# What does a nanobody need to bind an LTD domain-containing protein?

How can a binder cover exposed hydrophobic side chains while also accommodating the charged and polar groups beside them? That is the problem at this site on the LTD domain-containing protein from Paracoccaceae, where isoleucine, leucine, proline and phenylalanine lie near an arginine and a lysine.

Target sequence: MATTAYSLVEDWIAQNRYTASGDTDIILSNTGARIVTWSLTDTNAKPQITVKQGHPVLPFQSRAMRLKDGERIWLAGENATASLGV

Starting nanobody (VHH) sequence: QVQLVESGGGVVQPGRSLRLSCAASGFTDSFIIMGWYRQAPGKQRELVASIDSDNGETNYADSVKGRFTISRDNSKNTMYLQMNSLKPEDTAVYYCARFGIDGDSYEWLSDYWGQGTQVTVSS

Predicted complex (target, then binder):
């Protein structure tokens, strides 16, 4: 399992996007004291919702989920940090 | 002015109880989640318990289930953590936190933290 750290911003940007290659189990961890949001897309186009409308991960919590082949998970949050274990 | 004020920490022997309080003032959010976190020396901060202001749903860390109870006094805008059967591994700084969501836009407004209160359980 590989872990990637992210320093997040209040925008959906490609730097903070992960694309699954094959059906992939991930663990998304909020590693800081700010709220992290995430959203899923099927393409490289940014999510249509605002970053504050994304699904939240509360500070210092983790969430397990499974991504389908080619699915993108976008991470955001003003001054937030996260890690993604693949 | 927004404030979270914690109280109730102290030094106690194993098996005893403490009740922590978190008084919130200056907030006008219609939907919030409040929680207690703790951080022991050399460890990552962890969620101990949380409570949803709309439906009263609670969540607990496995390590405290059956021993700790989170509650809220709606009339005083105060959250409590009743800690029973305390163990040395419960020793930590305990923080209250409040996460607000705007009821109209459904956007998160805020993540606020108290200053922390020390709980020490030692024989």
């Amino acid at each position: 399992m590989a872990t990637t750290a992210y320093s997040l911003v209040e925008d959906w940007i490609a730097q903070n996007r992960y694309t699954a290659s094959g059906d992939t189990d991930i663990i998304l961890s909020n590693t800081g004291a700010r709220i992290v949001t995430w959203s899923l897309t099927d393409t490289n186009a940014k999510p249509q919702i605002t970053v504050k409308q994304g699904h939240p991960v509360l500070p210092f919590q983790s969430r397990a989920m499974r991504l389908k082949d080619g699915e993108r998970i976008w991470l955001a949050g003003e001054n937030a940090t996260a890690s993604l274990g693949v | 002015q927004v404030q979270l004020v914690e109280s109730g920490g102290g030094v106690v022997q194993p098996g005893r109880s403490l009740r922590l309080s978190c008084a919130a003032s200056g907030f006008t959010d219609s939907f919030i989640i409040m929680g207690w976190y703790r951080q022991a020396p050399g460890k990552q901060r962890e969620l101990v318990a949380s409570i949803d202001s709309d439906n009263g749903e609670t969540n607990y860390a496995d390590s405290v289930k059956g021993r700790f109870t989170i509650s809220r006094d709606n009339s005083k805008n105060t959250m409590y953590l009743q800690m029973n059967s305390l163990k040395p591994e419960d020793t930590a700084v305990y923080y209250c936190a409040r996460f607000g969501i705007d009821g109209d836009s459904y956007e998160w407004l805020s993540d606020y933290w108290g200053q922390g209160t020390q709980v020490t359980v030692s024989s």

All structures and binding outcomes here come from computation, and none is measured. Numbering is sequential along each chain and follows no antibody scheme. Mutations are always in the binder, and target residues are marked as such.

At the start, framework residues Y37, Q44, R45, L47 and W113 together cover target A33, P59, F60 and Q61. The third binding loop, CDR3, supplies the other main contacts.

## Mutant 1

In CDR3, Y106 only grazes target K52 and Q53. What does Y to D at position 106 do?

Result: Predicted affinity increases, and the mutation is kept. D106 makes only faint contact with target K52. A negative charge near that lysine may be more useful than a largely idle ring, although no salt bridge appears.

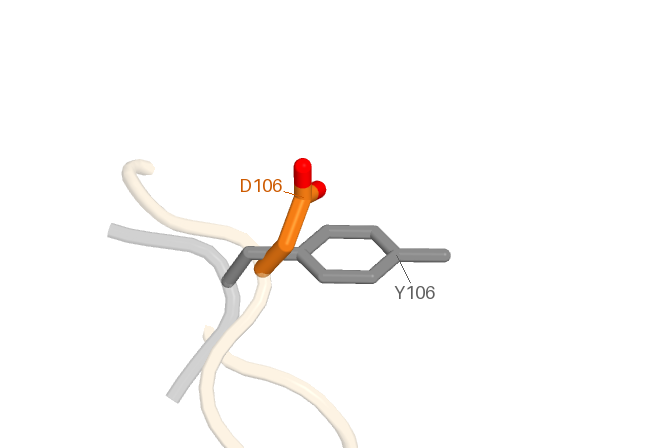
Y to D at position 106, with the old side chain gray and the new one orange; target residues, otherwise blue, are too distant to draw. In every panel, a dashed line is a polar contact in that particular model; the discussion ignores those that don't recur across predictions.

## Mutant 2

D106 brushes target K52, while E107 hydrogen-bonds to target T50 and rests against target K52 and Q53. What follows from D to W at position 106 with E to K at position 107?

Result: Predicted affinity decreases sharply, and the pair is dropped. The binder cannot be placed reliably. Losing two acids and adding a positive charge near target K52 may be unfavorable, but the bulky tryptophan could also contribute.

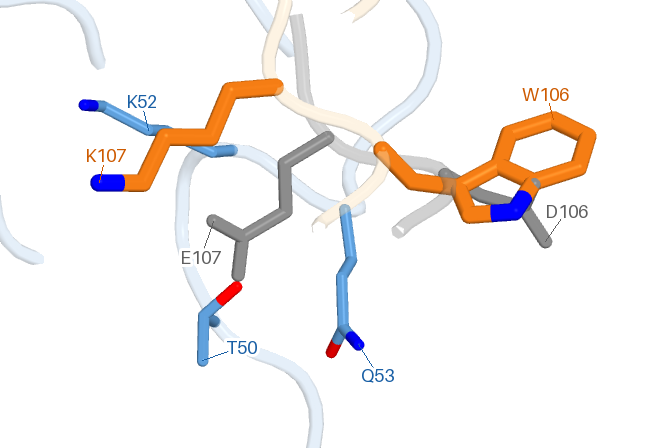
D to W at position 106 and E to K at position 107, laid onto the earlier pose beside target T50, K52 and Q53.

## Mutant 3

With E107 touching target T50, K52 and Q53, what is the effect of E to Q at position 107 alone?

Result: Predicted affinity is about the same, and E107 stays. The glutamine has no lasting contact with the target, which suggests that the glutamate's charge and contacts bring little net benefit.

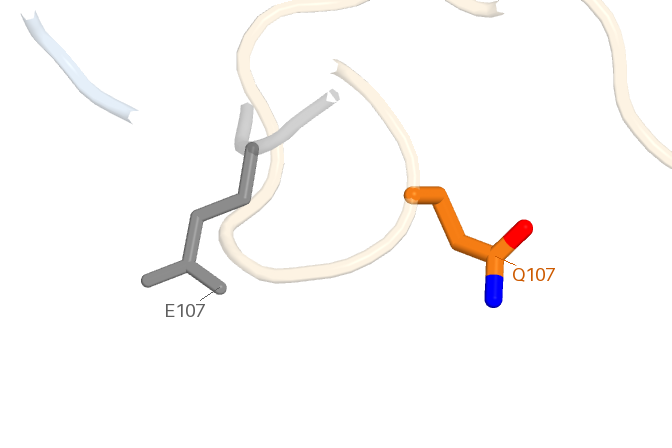
E to Q at position 107, with the old binder laid onto the new pose and no target residue near enough to draw.

## Mutant 4

S110 in CDR3 lightly touches target I35. How does S to L at position 110 fare?

Result: The mutation is predicted to diminish binding and is discarded. L110 just reaches target R34, and neighboring D111 loses its hydrogen bond to the backbone of target I35. The larger side chain may disturb the loop while adding little packing.

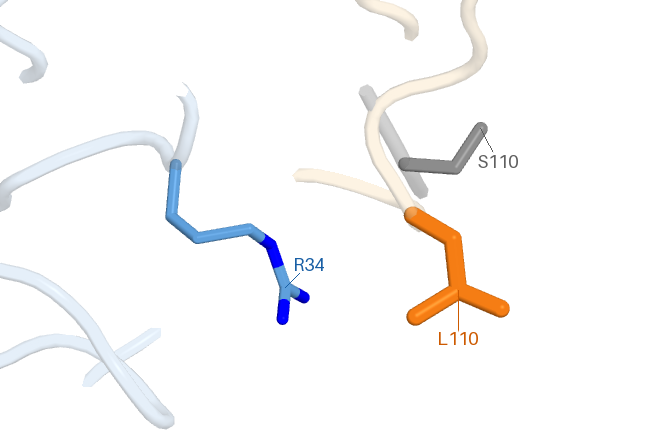
S to L at position 110, beside target R34.

## Mutant 5

S30 and I32 in CDR1 have no stable target contacts, while F99 in CDR3 lies against target I35, L58 and P59. What happens with S to D at position 30, I to Y at position 32 and F to W at position 99?

Result: Together they are predicted to boost binding, and all three join D106 in the best design so far. D30 and Y32 make no lasting target contact, and W99 covers the same hydrophobic patch. W108 gains a hydrogen bond to the backbone of target G54, while I33 loses its packing with target L58, and D111 with target I35. The new bond may help, but no single mutation can be credited.

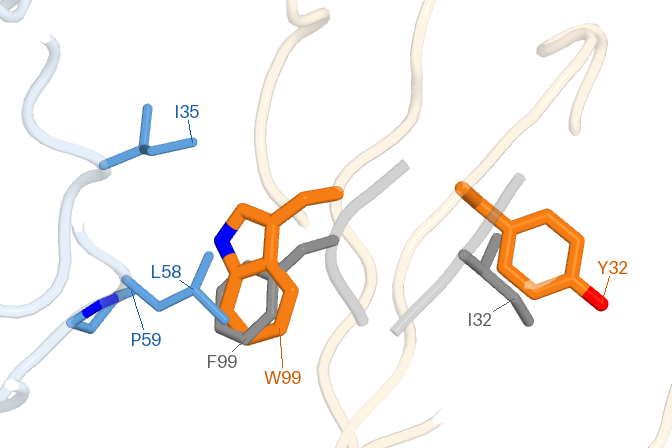
F to W at position 99 and I to Y at position 32, with target I35, L58 and P59.

## Mutant 6

W99 now covers target I35, L58 and P59, and S110 has no persistent target contact. What comes of W to F at position 99 with S to G at position 110?

Result: Predicted affinity increases, and both mutations are carried forward. F99 retains the same partners, and G110 grazes target I35. Packing returns between I33 and target L58, and between D111 and target I35. The smaller ring, the flexible glycine or both may let the loop settle more closely.

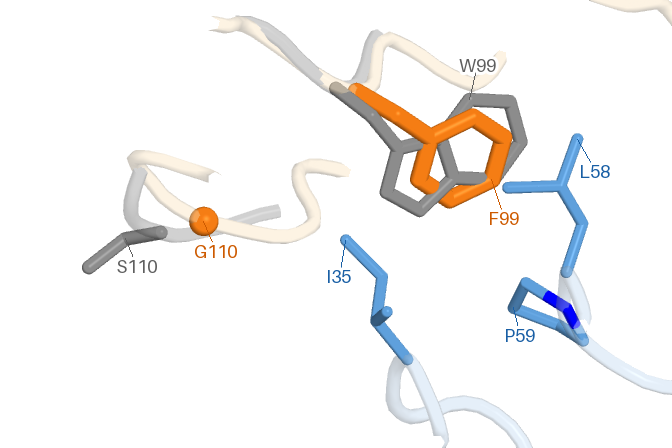
W to F at position 99 and S to G at position 110, with target I35, L58 and P59.

## Mutant 7

F99 sits on target I35, L58 and P59. What does F to L at position 99 change?

Result: Predicted affinity decreases greatly, so F99 remains. No dependable binding arrangement emerges. Leucine is also hydrophobic, so this patch probably needs the reach and broad face of an aromatic ring.

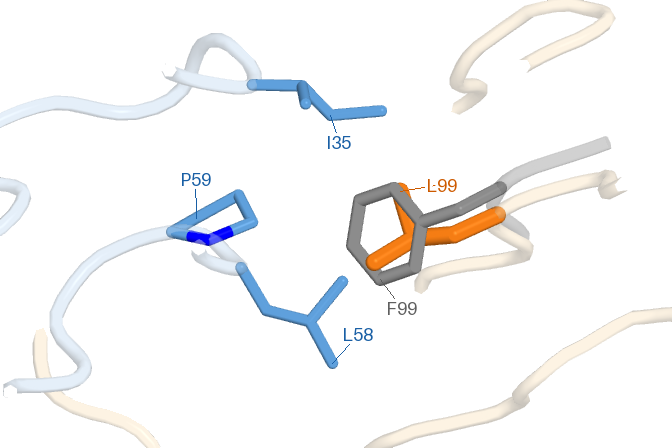
F to L at position 99, with target I35, L58 and P59.

## Mutant 8

S105 in CDR3 hydrogen-bonds through its backbone to target Q53. How does the design respond to S to V at position 105?

Result: Predicted affinity is essentially unchanged, and serine is retained. V105 makes the same bond, probably because a main-chain contact depends little on which of these side chains is attached.

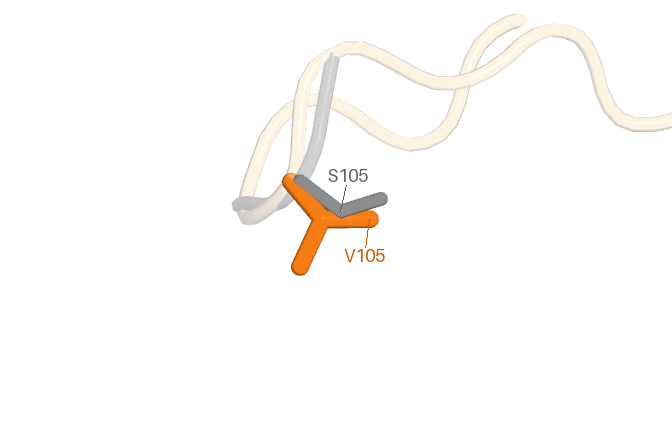
S to V at position 105, with no target residue close enough to show.

## Mutant 9

D106 skims target K52 and Q53. W108 lies against target I35 and P56 and hydrogen-bonds to the target backbone at K52 and G54. D111 touches target I35 and forms a salt bridge with target R34. What follows from D to L at position 106, W to E at position 108 and D to R at position 111?

Result: This combination is predicted to diminish binding severely and is set aside. Its placement is too uncertain to assign contacts. Plausible causes include losing the tryptophan's ring and putting a positive charge beside target R34.

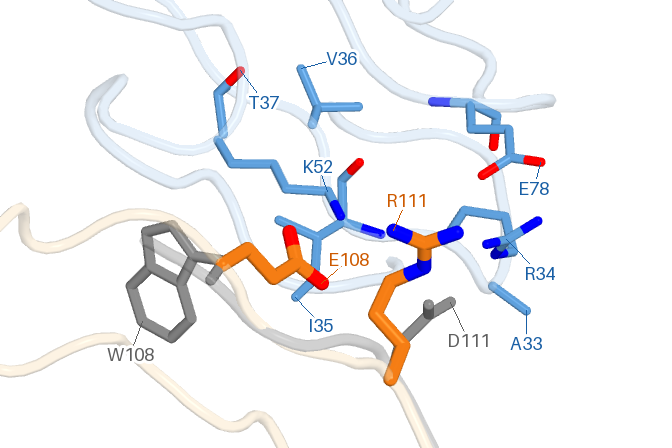
W to E at position 108 and D to R at position 111, laid onto the earlier pose near target residues including R34, I35 and K52.

## Mutant 10

The S105 backbone bonds to target Q53, E107 bonds to target T50, and D111 pairs with target R34. What about S to N at position 105, E to D at position 107 and D to G at position 111?

Result: Predicted affinity decreases steeply, and none is kept. The complex has no trustworthy geometry. Since positions 105 and 107 each tolerate another substitution, losing the aspartate at 111 is the leading suspect, though it is not isolated.

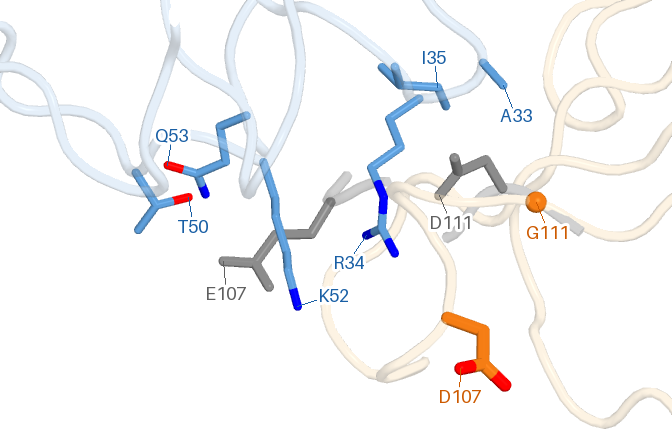
D to G at position 111 and E to D at position 107, near target residues including R34, T50 and K52.

## Mutant 11

W108 contacts target I35 and P56 and the target backbone at K52 and G54. What does W to Q at position 108 do by itself?

Result: It is predicted to diminish binding greatly, and W108 stays. Q108 holds no stable contact and the binder shifts. S105 loses its bond to target Q53, and E107 its contacts with target T50 and K52. The tryptophan's large indole ring appears to anchor this stretch of CDR3.

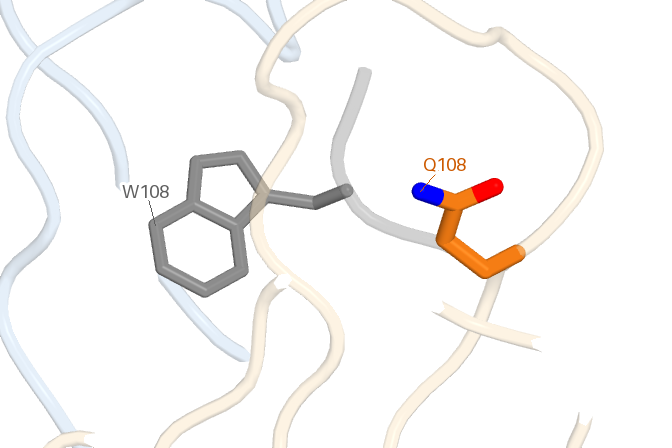
W to Q at position 108, with the old binder laid onto the new pose and no target residue within drawing range.

## Mutant 12

E107 meets target T50, K52 and Q53, and D111 meets target R34 and I35. How do E to D at position 107 and D to V at position 111 fare together?

Result: Predicted affinity decreases, leaving the best design so far in place. The shorter D107 touches only target K52. V111 rests against target R34 without a salt bridge, and I33 loses contact with target L58. The missing charge pair is a likely cost, though either mutation may contribute.

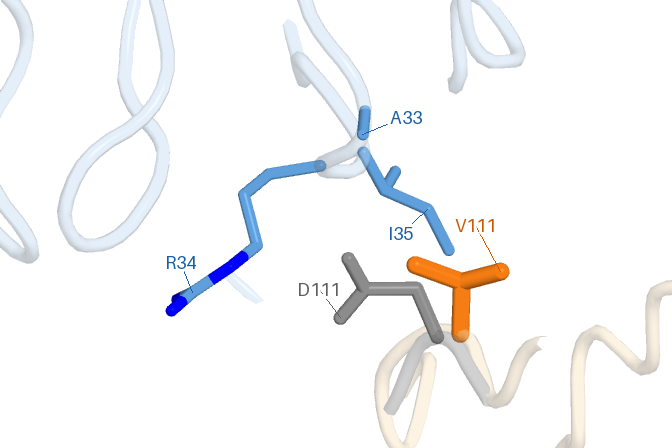
D to V at position 111, with target A33, R34 and I35.

## Mutant 13

S105 bonds to target Q53, D106 brushes target K52 and Q53, and W108 engages target I35, K52, G54 and P56. What happens with S to H at position 105, D to F at position 106 and W to F at position 108?

Result: Predicted affinity decreases sharply, and the mutant is dropped. H105 and F106 preserve the earlier contacts. F108 keeps target I35 and the backbone bond with target K52, but loses target P56 and G54. Phenylalanine is smaller and lacks the indole's hydrogen-bond donor, which may explain part of the loss. Removing the charge at 106 could add to it.

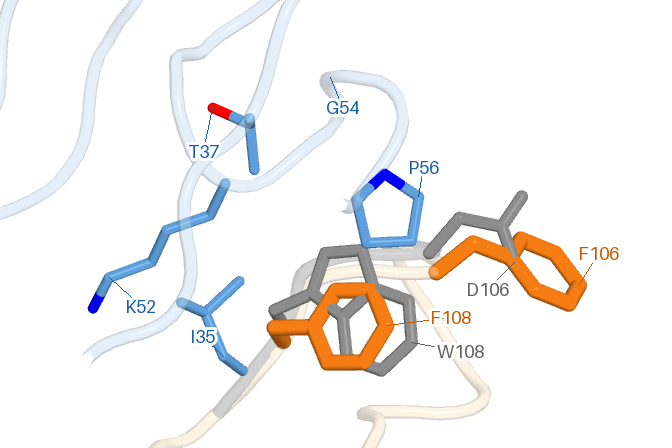
W to F at position 108 and D to F at position 106, near target residues including I35, K52, G54 and P56.

## Mutant 14

F99 covers target I35, L58 and P59, while D111 pairs with target R34. What is the effect of F to W at position 99 with D to Q at position 111?

Result: The pair is predicted to diminish binding greatly and is not adopted. W99 covers the same patch, but I33 loses target L58. Q111 touches target R34 and I35 and bonds to the latter's backbone, without a salt bridge. Since W99 also occurs in an improved mutant, the lost charge may matter more, but the contacts do not fully explain so large a drop.

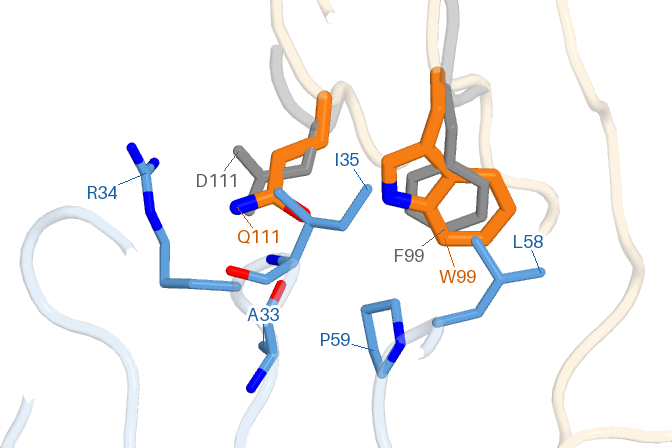
D to Q at position 111 and F to W at position 99, with target A33, R34, I35, L58 and P59.

## Mutant 15

F99 occupies the hydrophobic patch, E107 lies against target K52, and D111 pairs with target R34. What comes of F to L at position 99, E to R at position 107 and D to E at position 111?

Result: Predicted affinity decreases severely, and all three are discarded. No reliable bound position is found. Leucine at 99 does this alone, so the outcome says little about whether glutamate could serve at 111.

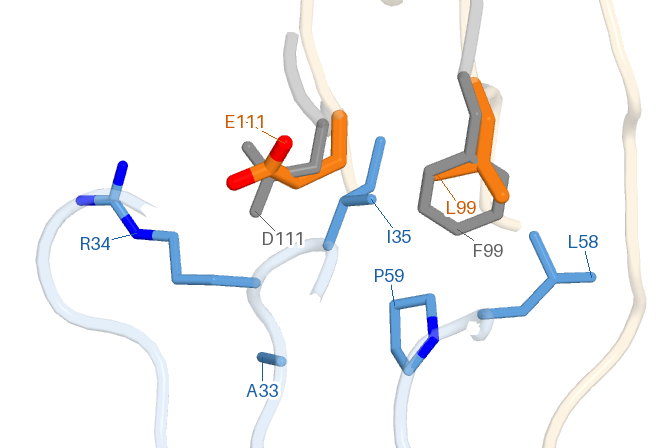
D to E at position 111 and F to L at position 99, with target A33, R34, I35, L58 and P59.

## Mutant 16

E107 bonds to target T50, W108 spans target I35 and P56, and D111 pairs with target R34. What follows from E to D at position 107, W to L at position 108 and D to F at position 111?

Result: These mutations are predicted to diminish binding greatly and are not kept. D107 and L108 contact only target K52, while F111 moves onto target I35, L58 and P59. F99 trades target P59 for P56, I33 loses target L58, and S105 loses its bond to target Q53. The new hydrophobic packing apparently cannot replace the indole and the salt bridge.

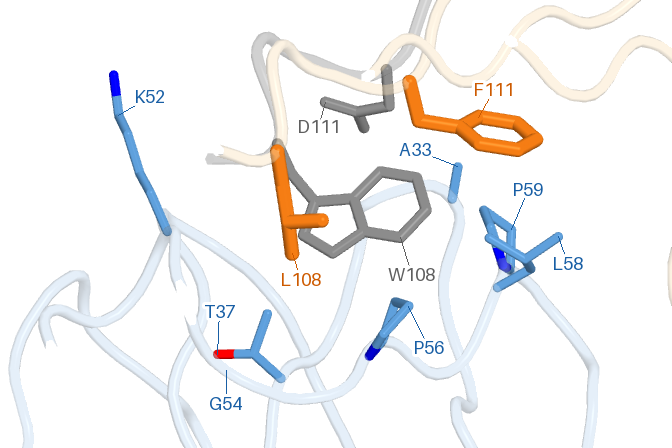
W to L at position 108 and D to F at position 111, near target residues including K52, P56, L58 and P59.

## Which design ranks highest?

Mutant 6 is the overall best, with far higher predicted affinity than the start and a moderately confident modelled interface. It carries S to D at position 30, I to Y at position 32, Y to D at position 106 and S to G at position 110.

Final sequence: QVQLVESGGGVVQPGRSLRLSCAASGFTDDFYIMGWYRQAPGKQRELVASIDSDNGETNYADSVKGRFTISRDNSKNTMYLQMNSLKPEDTAVYYCARFGIDGDSDEWLGDYWGQGTQVTVSS

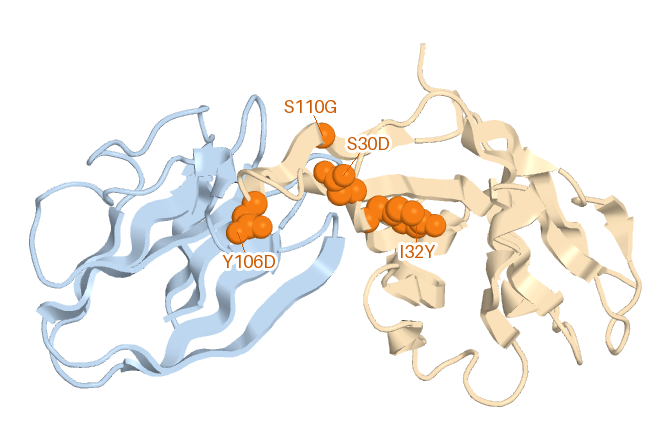
The whole final complex, with the target pale blue, the binder pale orange and side chains that differ from the start as orange spheres.

## What does this target want from a binder?

The predictions favor two aromatic anchors in CDR3: phenylalanine at 99 on target I35, L58 and P59, and tryptophan at 108 on target I35 and P56. Tryptophan also appears workable at 99. They favor aspartate at 111 opposite target R34, although that evidence comes only from combined mutations. Around these, I33 meets target L58 and the framework covers target A33 and P59 through Q61, using positions that are not varied here.

At the edges, aspartate is preferred to tyrosine at 106, and a small residue seems to suit 110. Valine at 105 and glutamine at 107 are tolerated, while the separate value of D30 and Y32 is unknown. The predictions argue against leucine at 99 or 110 and against replacing W108. Less directly, they discourage removing the acid at 111 or placing positive charges beside target R34 and K52.